The starting design is an antibody Fv set against a bacterial YCII-related domain-containing protein.

Target: MEFFCYHRDRPGSLPLREKLLEEHWSYMDRFSLIARGPTFGGDVLAGSVHIVDVPDAAAARAFAFDEPCYQAGAYRDVLVRRWRNVLGRTMWDFPGAGGHLVLGFGCGEPVDLQPVRADGLVAYGPLLSDDGSQWLGTAALVRSEDPAAVLSVDRYDAVEVHDWQPGGRR

Starting design: VH: QVQLVQSGAEVKKPGASVKVSCKASGYALHIYATGWFRQAPGQGLEWIGDILPLYGRINYNEIFKGKATMTADTSTNTAYMELSSLRSEDTAVYYCSRRDDETRGLYWGQGTLVTVSS VL: DIQMTQRPDSLSASVGDRVTMSCKSSQSLLDLFDKKNLLTWYQQKPGQPPKLLIYWASNRESGVPDRFSGSGSGTDFTFTISSLQPEDIATYYCQNAYSASSTFGQGTKVEIK

Structure prediction before any mutation:
Amino acid sequence: MEFFCYHRDRPGSLPLREKLLEEHWSYMDRFSLIARGPTFGGDVLAGSVHIVDVPDAAAARAFAFDEPCYQAGAYRDVLVRRWRNVLGRTMWDFPGAGGHLVLGFGCGEPVDLQPVRADGLVAYGPLLSDDGSQWLGTAALVRSEDPAAVLSVDRYDAVEVHDWQPGGRR
Amino acid sequence: QVQLVQSGAEVKKPGASVKVSCKASGYALHIYATGWFRQAPGQGLEWIGDILPLYGRINYNEIFKGKATMTADTSTNTAYMELSSLRSEDTAVYYCSRRDDETRGLYWGQGTLVTVSS
Amino acid sequence: DIQMTQRPDSLSASVGDRVTMSCKSSQSLLDLFDKKNLLTWYQQKPGQPPKLLIYWASNRESGVPDRFSGSGSGTDFTFTISSLQPEDIATYYCQNAYSASSTFGQGTKVEIK
């Protein structure tokens, strides 16, 4: 079962994340990831994405909360959502430079269940409730000059776009 | 205390290059973003770009792509900005800065005057 | 890009006067997660680098005199010197700290009559 996990940095987190970098990598080596990497607003660290394959929602929360930087207080919160891998692949199937995280938050009638434009997609899928019964938005990793265009932006309550780069060991 | 000490003033001819250094003390340059700005005589501050070595990130203002090159040497705790194909319009004071990742405020080097004259 | 507009471009006042200048951004600088307005004020004297005075729109940097203050939210911000001193002759800049393309206002030059 796949889950989108997005840890959001506290102000001043950089020294702590640098100190714990190897511990973080060793932790992540224990899990099957679809995608990963830090997010930014330019030169400002915003968060850390991990799309993980785990048995259930409880395992996804344990994964997100037991993470060394989270335990050390580097993050203000974490978003955990069930997520469906529409592309059926990992970020390592399409190695490359960084791109963008695009998050659409919504409720009610689902939209964007399939990508309209496929160019530059690294990961794409709906955000769902734990049991998969409710549509809660869309999360995508994309390499594009117009990243927000992967979503029908006016159909969401909020849309976030962050710079993203592939994470993990070099 | 956080300090940024820049290399001295330079006089260059059009077409030359200049490389400005920015030595950090009181913190590890590797961890934090270093920004570069310029200020022409009587003008405001213009962003050139920034570099964050921990993540290998480099961001340029579009108008400086191909003209400016930023690097960092973590072993000497020093950042560099090189400006190529100098023109008289590049005459300015060049500043490095460190962004405080908590407040997002900038702490500045003393500036390096680059004069480009024929 | 977020555009930053300062007013006035210059002002002249007497020692002891209250001095006020404004900064307007083309987009909100309010960070919704931390509830902080990511706007910074700097003082720059001739031949010197900018000096940080105010961060998060209203917080004084350590060592900055109490006569300097900032206020405002969203897109509209104000910087005030409560009692102008001779050493306050400088240009004052606001800066967008919300986005990476660090944009500054054009500056407000303060002189003494």

Each chain is numbered sequentially; H: and L: mark the antibody's heavy and light chains, and target residues have no prefix. All structures are computed, and every shift in binding is a model's prediction, not a measurement.

CDR-H1 lies against helical L14 and P15. From CDR-H2, H:Y55 covers P38, F40 and L45, while H:R57 forms a salt bridge with D163. CDR-H3 pairs H:R99 with D43, although the like-charged H:D50 sits nearby. In CDR-L1, L:D31 and L:D34 pair with R76.

## Round 1

The predicted outcome of H:I31L, H:L54Y and L:Y98L is a gain in binding. H:L31 extends its reach from L14 to P15 and E18, and H:Y54 adds L14 to its E18 contact. L:L98, in CDR-L3, only grazes G41 and G42. Fuller coverage of the helix may help, though no change is isolated. All three carry forward.

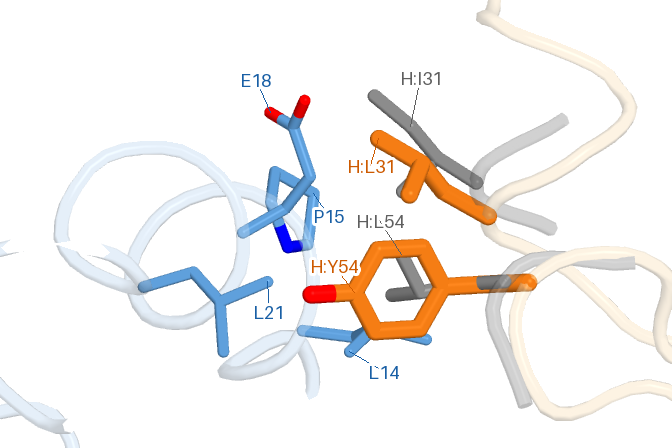
H:I31L and H:L54Y beside L14, P15, E18 and L21, with old side chains gray, new ones orange and target residues blue. Here and below, any dashes link polar atoms that lie close in one sampled model; the text goes by what most predictions agree on, which may be fewer bonds.

## Round 2

In silico, H:Y54N, L:D34W and L:L98H should lower affinity sharply. H:N54 keeps L14 but trades ring packing against E18 for a hydrogen bond. L:W34 gives up the R76 salt bridge to lie against R10 and P11, and L:H98 makes no lasting contact. H:Y55 also loses its backbone hydrogen bond to Q165. The cost cannot be assigned to one change.

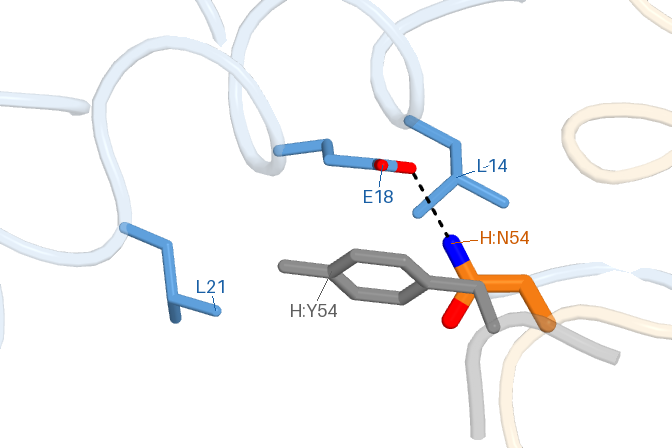
H:Y54N with L14, E18 and L21.

## Round 3

The H:L52E variant, built from the best design so far, is predicted to be the weaker binder. Leucine in this CDR-H2 position rests against F40, whereas glutamate finds no stable partner. A charge probably suits this nonpolar surface poorly.

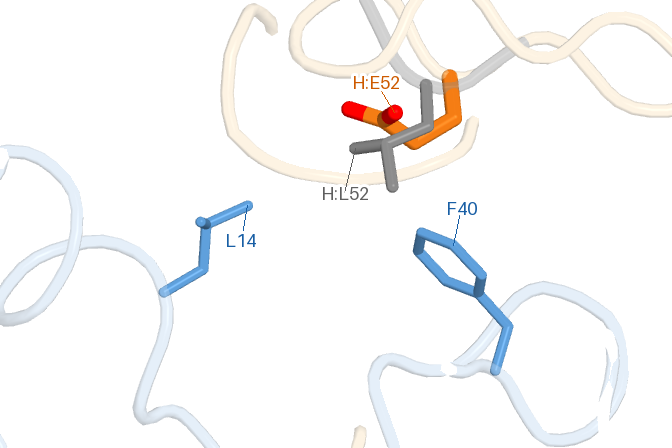
H:L52E with L14 and F40.

## Round 4

The computed outcome of H:R104F is no real change in binding. The CDR-H3 arginine leans on V44, and phenylalanine loses that contact, so neither it nor the charge seems essential. H:R104 stays.

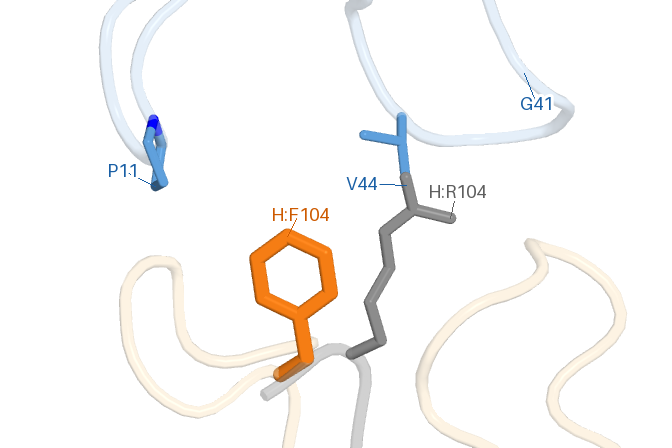
H:R104F with P11, G41 and V44.

## Round 5

H:Y55I with H:D101E should, in silico, lower affinity. Isoleucine retains L14, F40 and the backbone bond to Q165 but misses P38 and L45. In CDR-H3, H:E101 keeps P11 and swaps G12 for V44. Underfilling the tyrosine's hydrophobic site is a plausible cause, though untested alone.

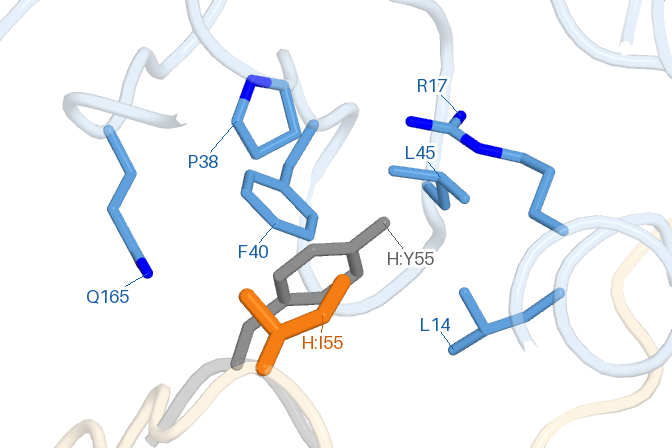
H:Y55I with L14, R17, P38, F40, L45 and Q165.

## Round 6

A variant with L:D34G and L:L98N is predicted to bind more strongly than the best design so far. Glycine gives up the salt bridge and only brushes R76, while asparagine loses the faint contact with G41 and G42. These losses do not explain the gain, but they suggest the bridge is dispensable. Both changes are kept.

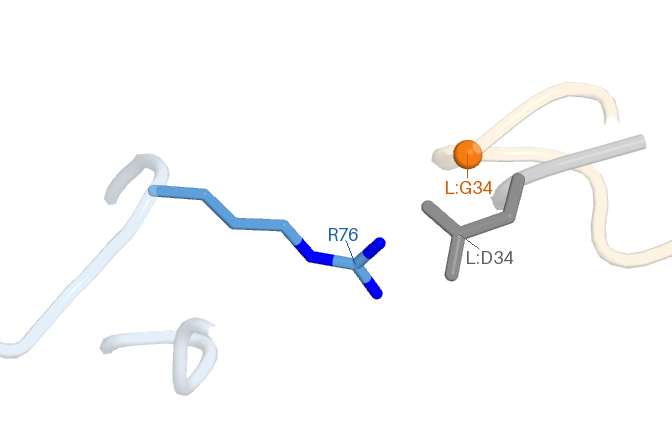
L:D34G with R76.

## Round 7

The modelled outcome of H:L52I and H:R57S is a large loss of binding. Serine loses the arginine's packing against F40, hydrogen bond to the G42 backbone and salt bridge with D163. Isoleucine loses the leucine's light touch on L14 and F40. The antibody adopts a different pose, perhaps because CDR-H2 has lost an anchor.

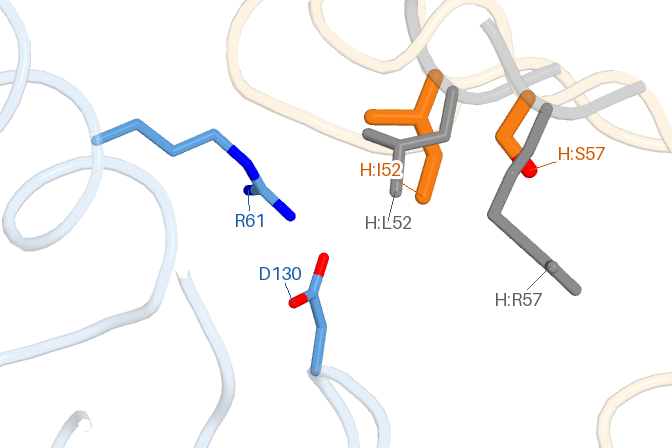
H:R57S and H:L52I with R61 and D130, the old binder laid onto the new pose.

## Round 8

In silico, H:Y54K and H:R104I should greatly weaken affinity. The original side chains meet L14 and E18, and V44, respectively. The variant cannot be placed reliably, so there are no new contacts to interpret, including any pairing of lysine with E18.

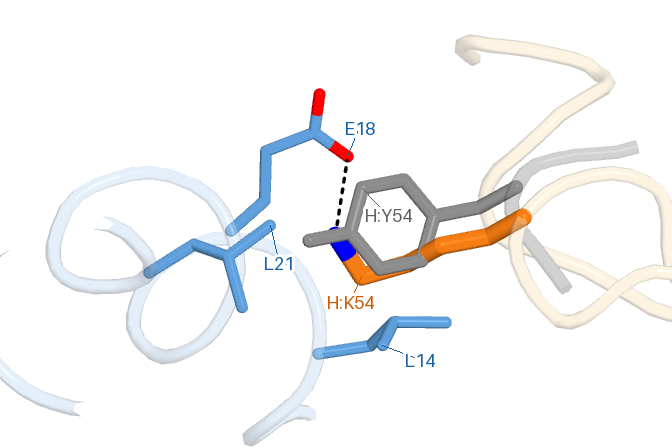
H:Y54K with L14, E18 and L21.

## Round 9

The H:Y54L variant is expected to bind more weakly than the best design so far. Leucine only skims L14 and E18, where tyrosine lies firmly against them. Neighbouring contacts rearrange, with H:Y32 leaving P15 and H:R57 losing its G42 bond. This lone reversal supports tyrosine, whose broad ring probably covers the helix better.

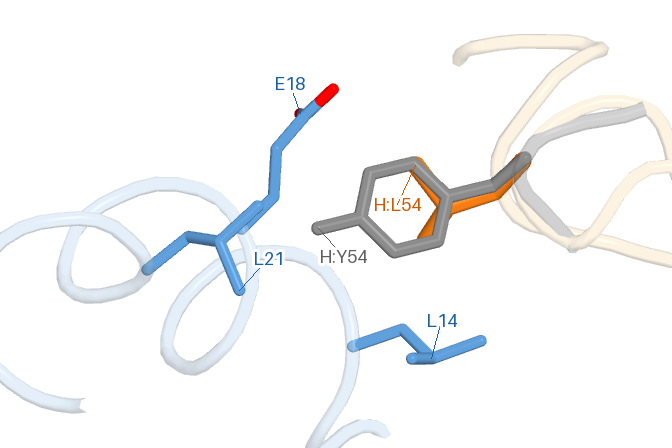
H:Y54L with L14, E18 and L21.

## Round 10

The predicted outcome of H:Y32F, in CDR-H1, is a loss of binding. Both rings sit against P15, so the contacts offer no explanation. The hydroxyl may help through solvation or loop shape.

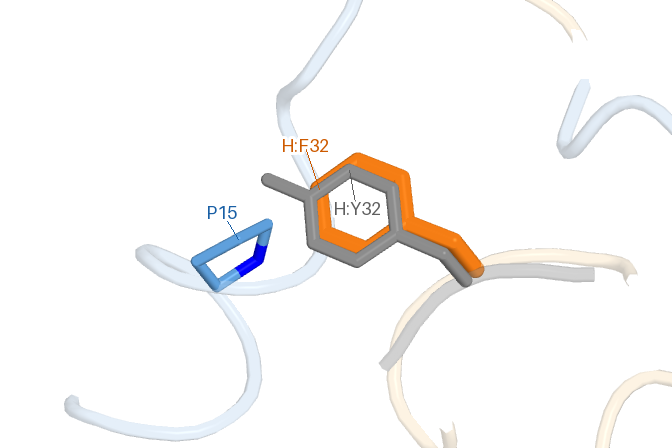
H:Y32F with P15.

## Round 11

Together, H:L52I, H:R104P and L:D31G should lower computed affinity steeply. H:I52 now meets F40 and D43, but H:P104 loses V44 and L:G31 loses a marginal R76 contact. The pose shifts, separating H:D101 from P11 and G12, and L:F33 from R8. Proline may distort CDR-H3, though any of the changes could be responsible.

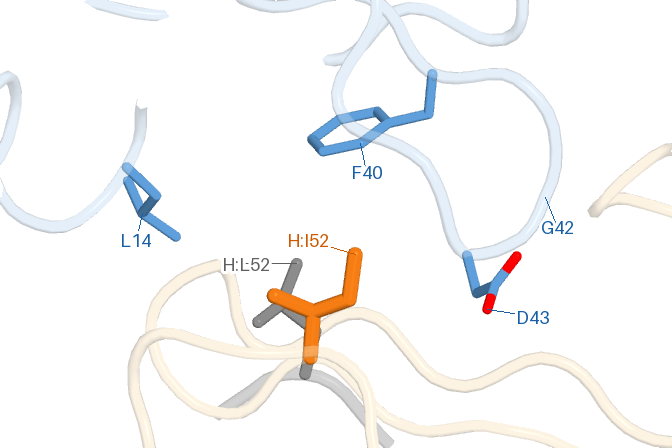
H:L52I with L14, F40, G42 and D43.

## Round 12

With H:R57N and H:R104N, the best design so far becomes a weaker binder in the model. H:N57 preserves the F40 contact and G42 hydrogen bond but, being neutral, cannot form the D163 salt bridge. H:N104 loses V44. Since round 4 tolerates losing V44, the missing bridge is a reasonable suspect.

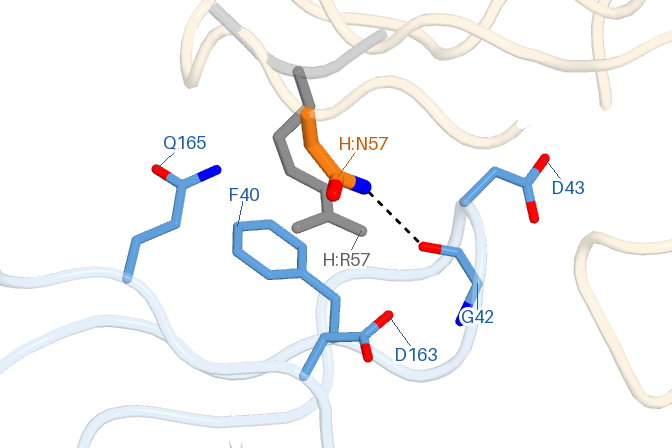
H:R57N with F40, G42, D43, D163 and Q165.

## Round 13

The computed outcome of H:Y55L, H:N59K and H:R99I is a large drop in binding. Like isoleucine, H:L55 misses P38 and L45. H:K59, in CDR-H2, gains a salt bridge with D163, while H:I99 forfeits the one with D43, and H:A33 leaves D43 too. The new charge pair does not appear to compensate, and losing H:R99 may leave H:D50 and D43 repelling each other.

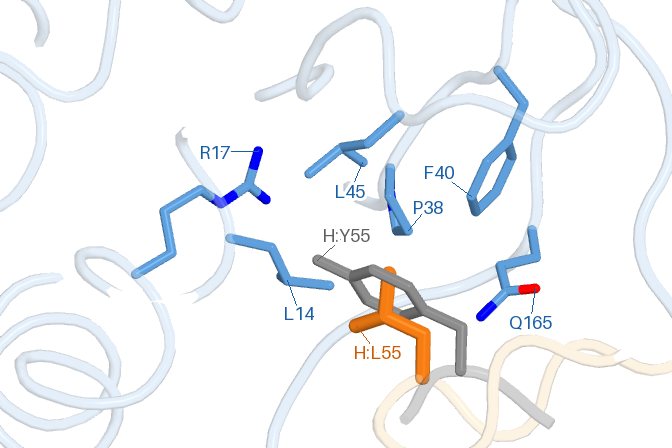
H:Y55L with L14, R17, P38, F40, L45 and Q165.

## Round 14

In silico, H:L52F should raise affinity. Phenylalanine settles against both L14 and F40, which leucine only grazes, probably filling a nonpolar gap. H:R99 gains packing against D43 and V44, and H:R57 against Q165, although the H:R57 bond to G42 and the H:Y32 contact with P15 disappear. The change carries forward.

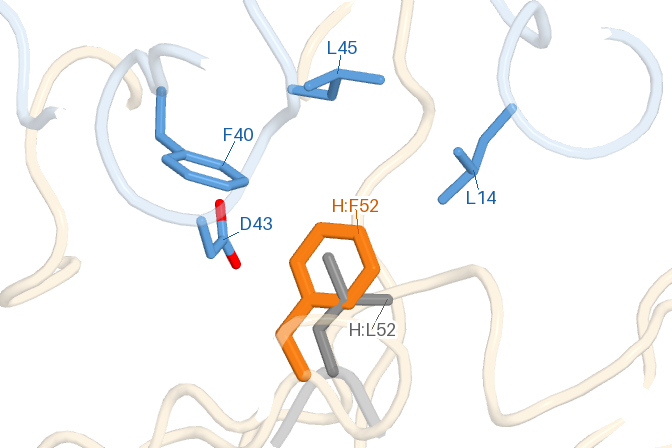
H:L52F with L14, F40, D43 and L45.

## Round 15

The H:R104G variant is predicted to be weaker than the best design so far. Glycine loses V44, and so does nearby H:D101. Because phenylalanine is tolerated without that contact, a bulky side chain here may mainly support the loop's shape.

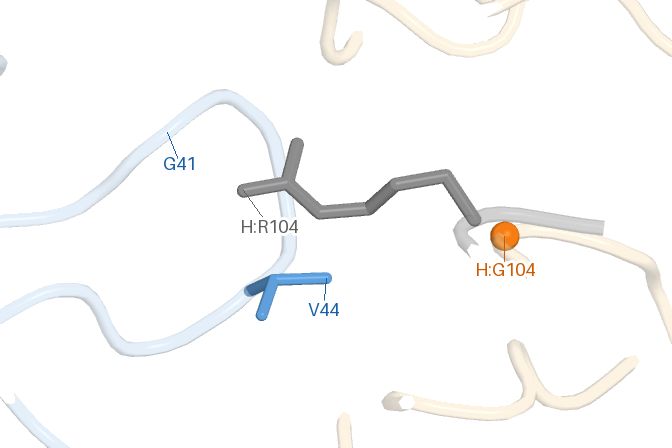
H:R104G with G41 and V44.

## Round 16

The expected outcome of H:Y55F, H:E102D and L:L32F is a severe loss of binding. H:F55 keeps the hydrophobic contacts but loses the backbone bond to Q165, while H:D102 still touches P11. In CDR-L1, L:F32 moves from A158 to R8, L103 and E160, and the pose shifts. The larger light-chain residue may displace the antibody, but the changes cannot be separated.

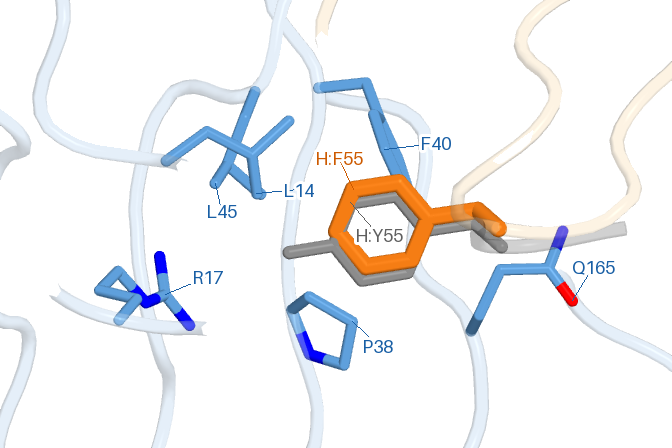
H:Y55F with L14, R17, P38, F40, L45 and Q165.

## The resulting design

The best design comes from round 14 and carries H:I31L, H:L52F, H:L54Y, L:D34G and L:Y98N. Its interface is modelled with confidence, and it is predicted to bind far better than the start.

Final design: VH: QVQLVQSGAEVKKPGASVKVSCKASGYALHLYATGWFRQAPGQGLEWIGDIFPYYGRINYNEIFKGKATMTADTSTNTAYMELSSLRSEDTAVYYCSRRDDETRGLYWGQGTLVTVSS VL: DIQMTQRPDSLSASVGDRVTMSCKSSQSLLDLFGKKNLLTWYQQKPGQPPKLLIYWASNRESGVPDRFSGSGSGTDFTFTISSLQPEDIATYYCQNANSASSTFGQGTKVEIK

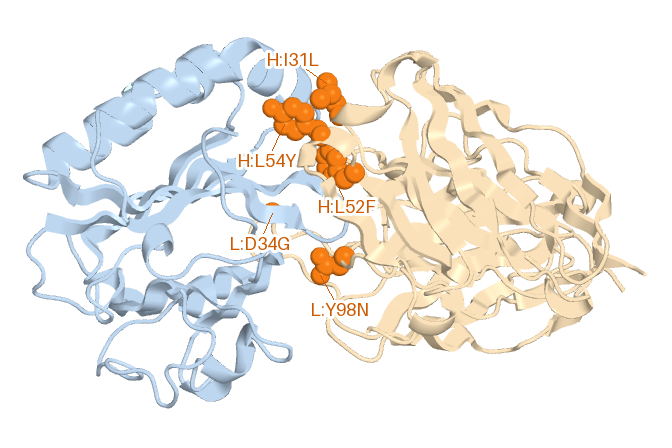
The whole final complex, with the target pale blue, the binder pale orange and side chains that differ from the start as orange spheres.

The predictions favor broad aromatic coverage from CDR-H2: H:F52 against L14 and F40, H:Y54 against L14 and E18, and H:Y55 reaching P38 and L45. H:L31 extends that coverage along the helix. They also favor arginines at H:57 and H:99, facing acidic D163 and D43. Support for positions 31, 55, 57 and 99 comes only from combined changes.

Tyrosine is preferred at H:32 and a bulky residue at H:104, while L:34 and L:98 need no firm target contact. The predictions argue against a negative charge at H:52, glycine at H:104, shrinking the CDR-H2 rings, and giving up those rings or the heavy-chain salt bridges for new contacts elsewhere.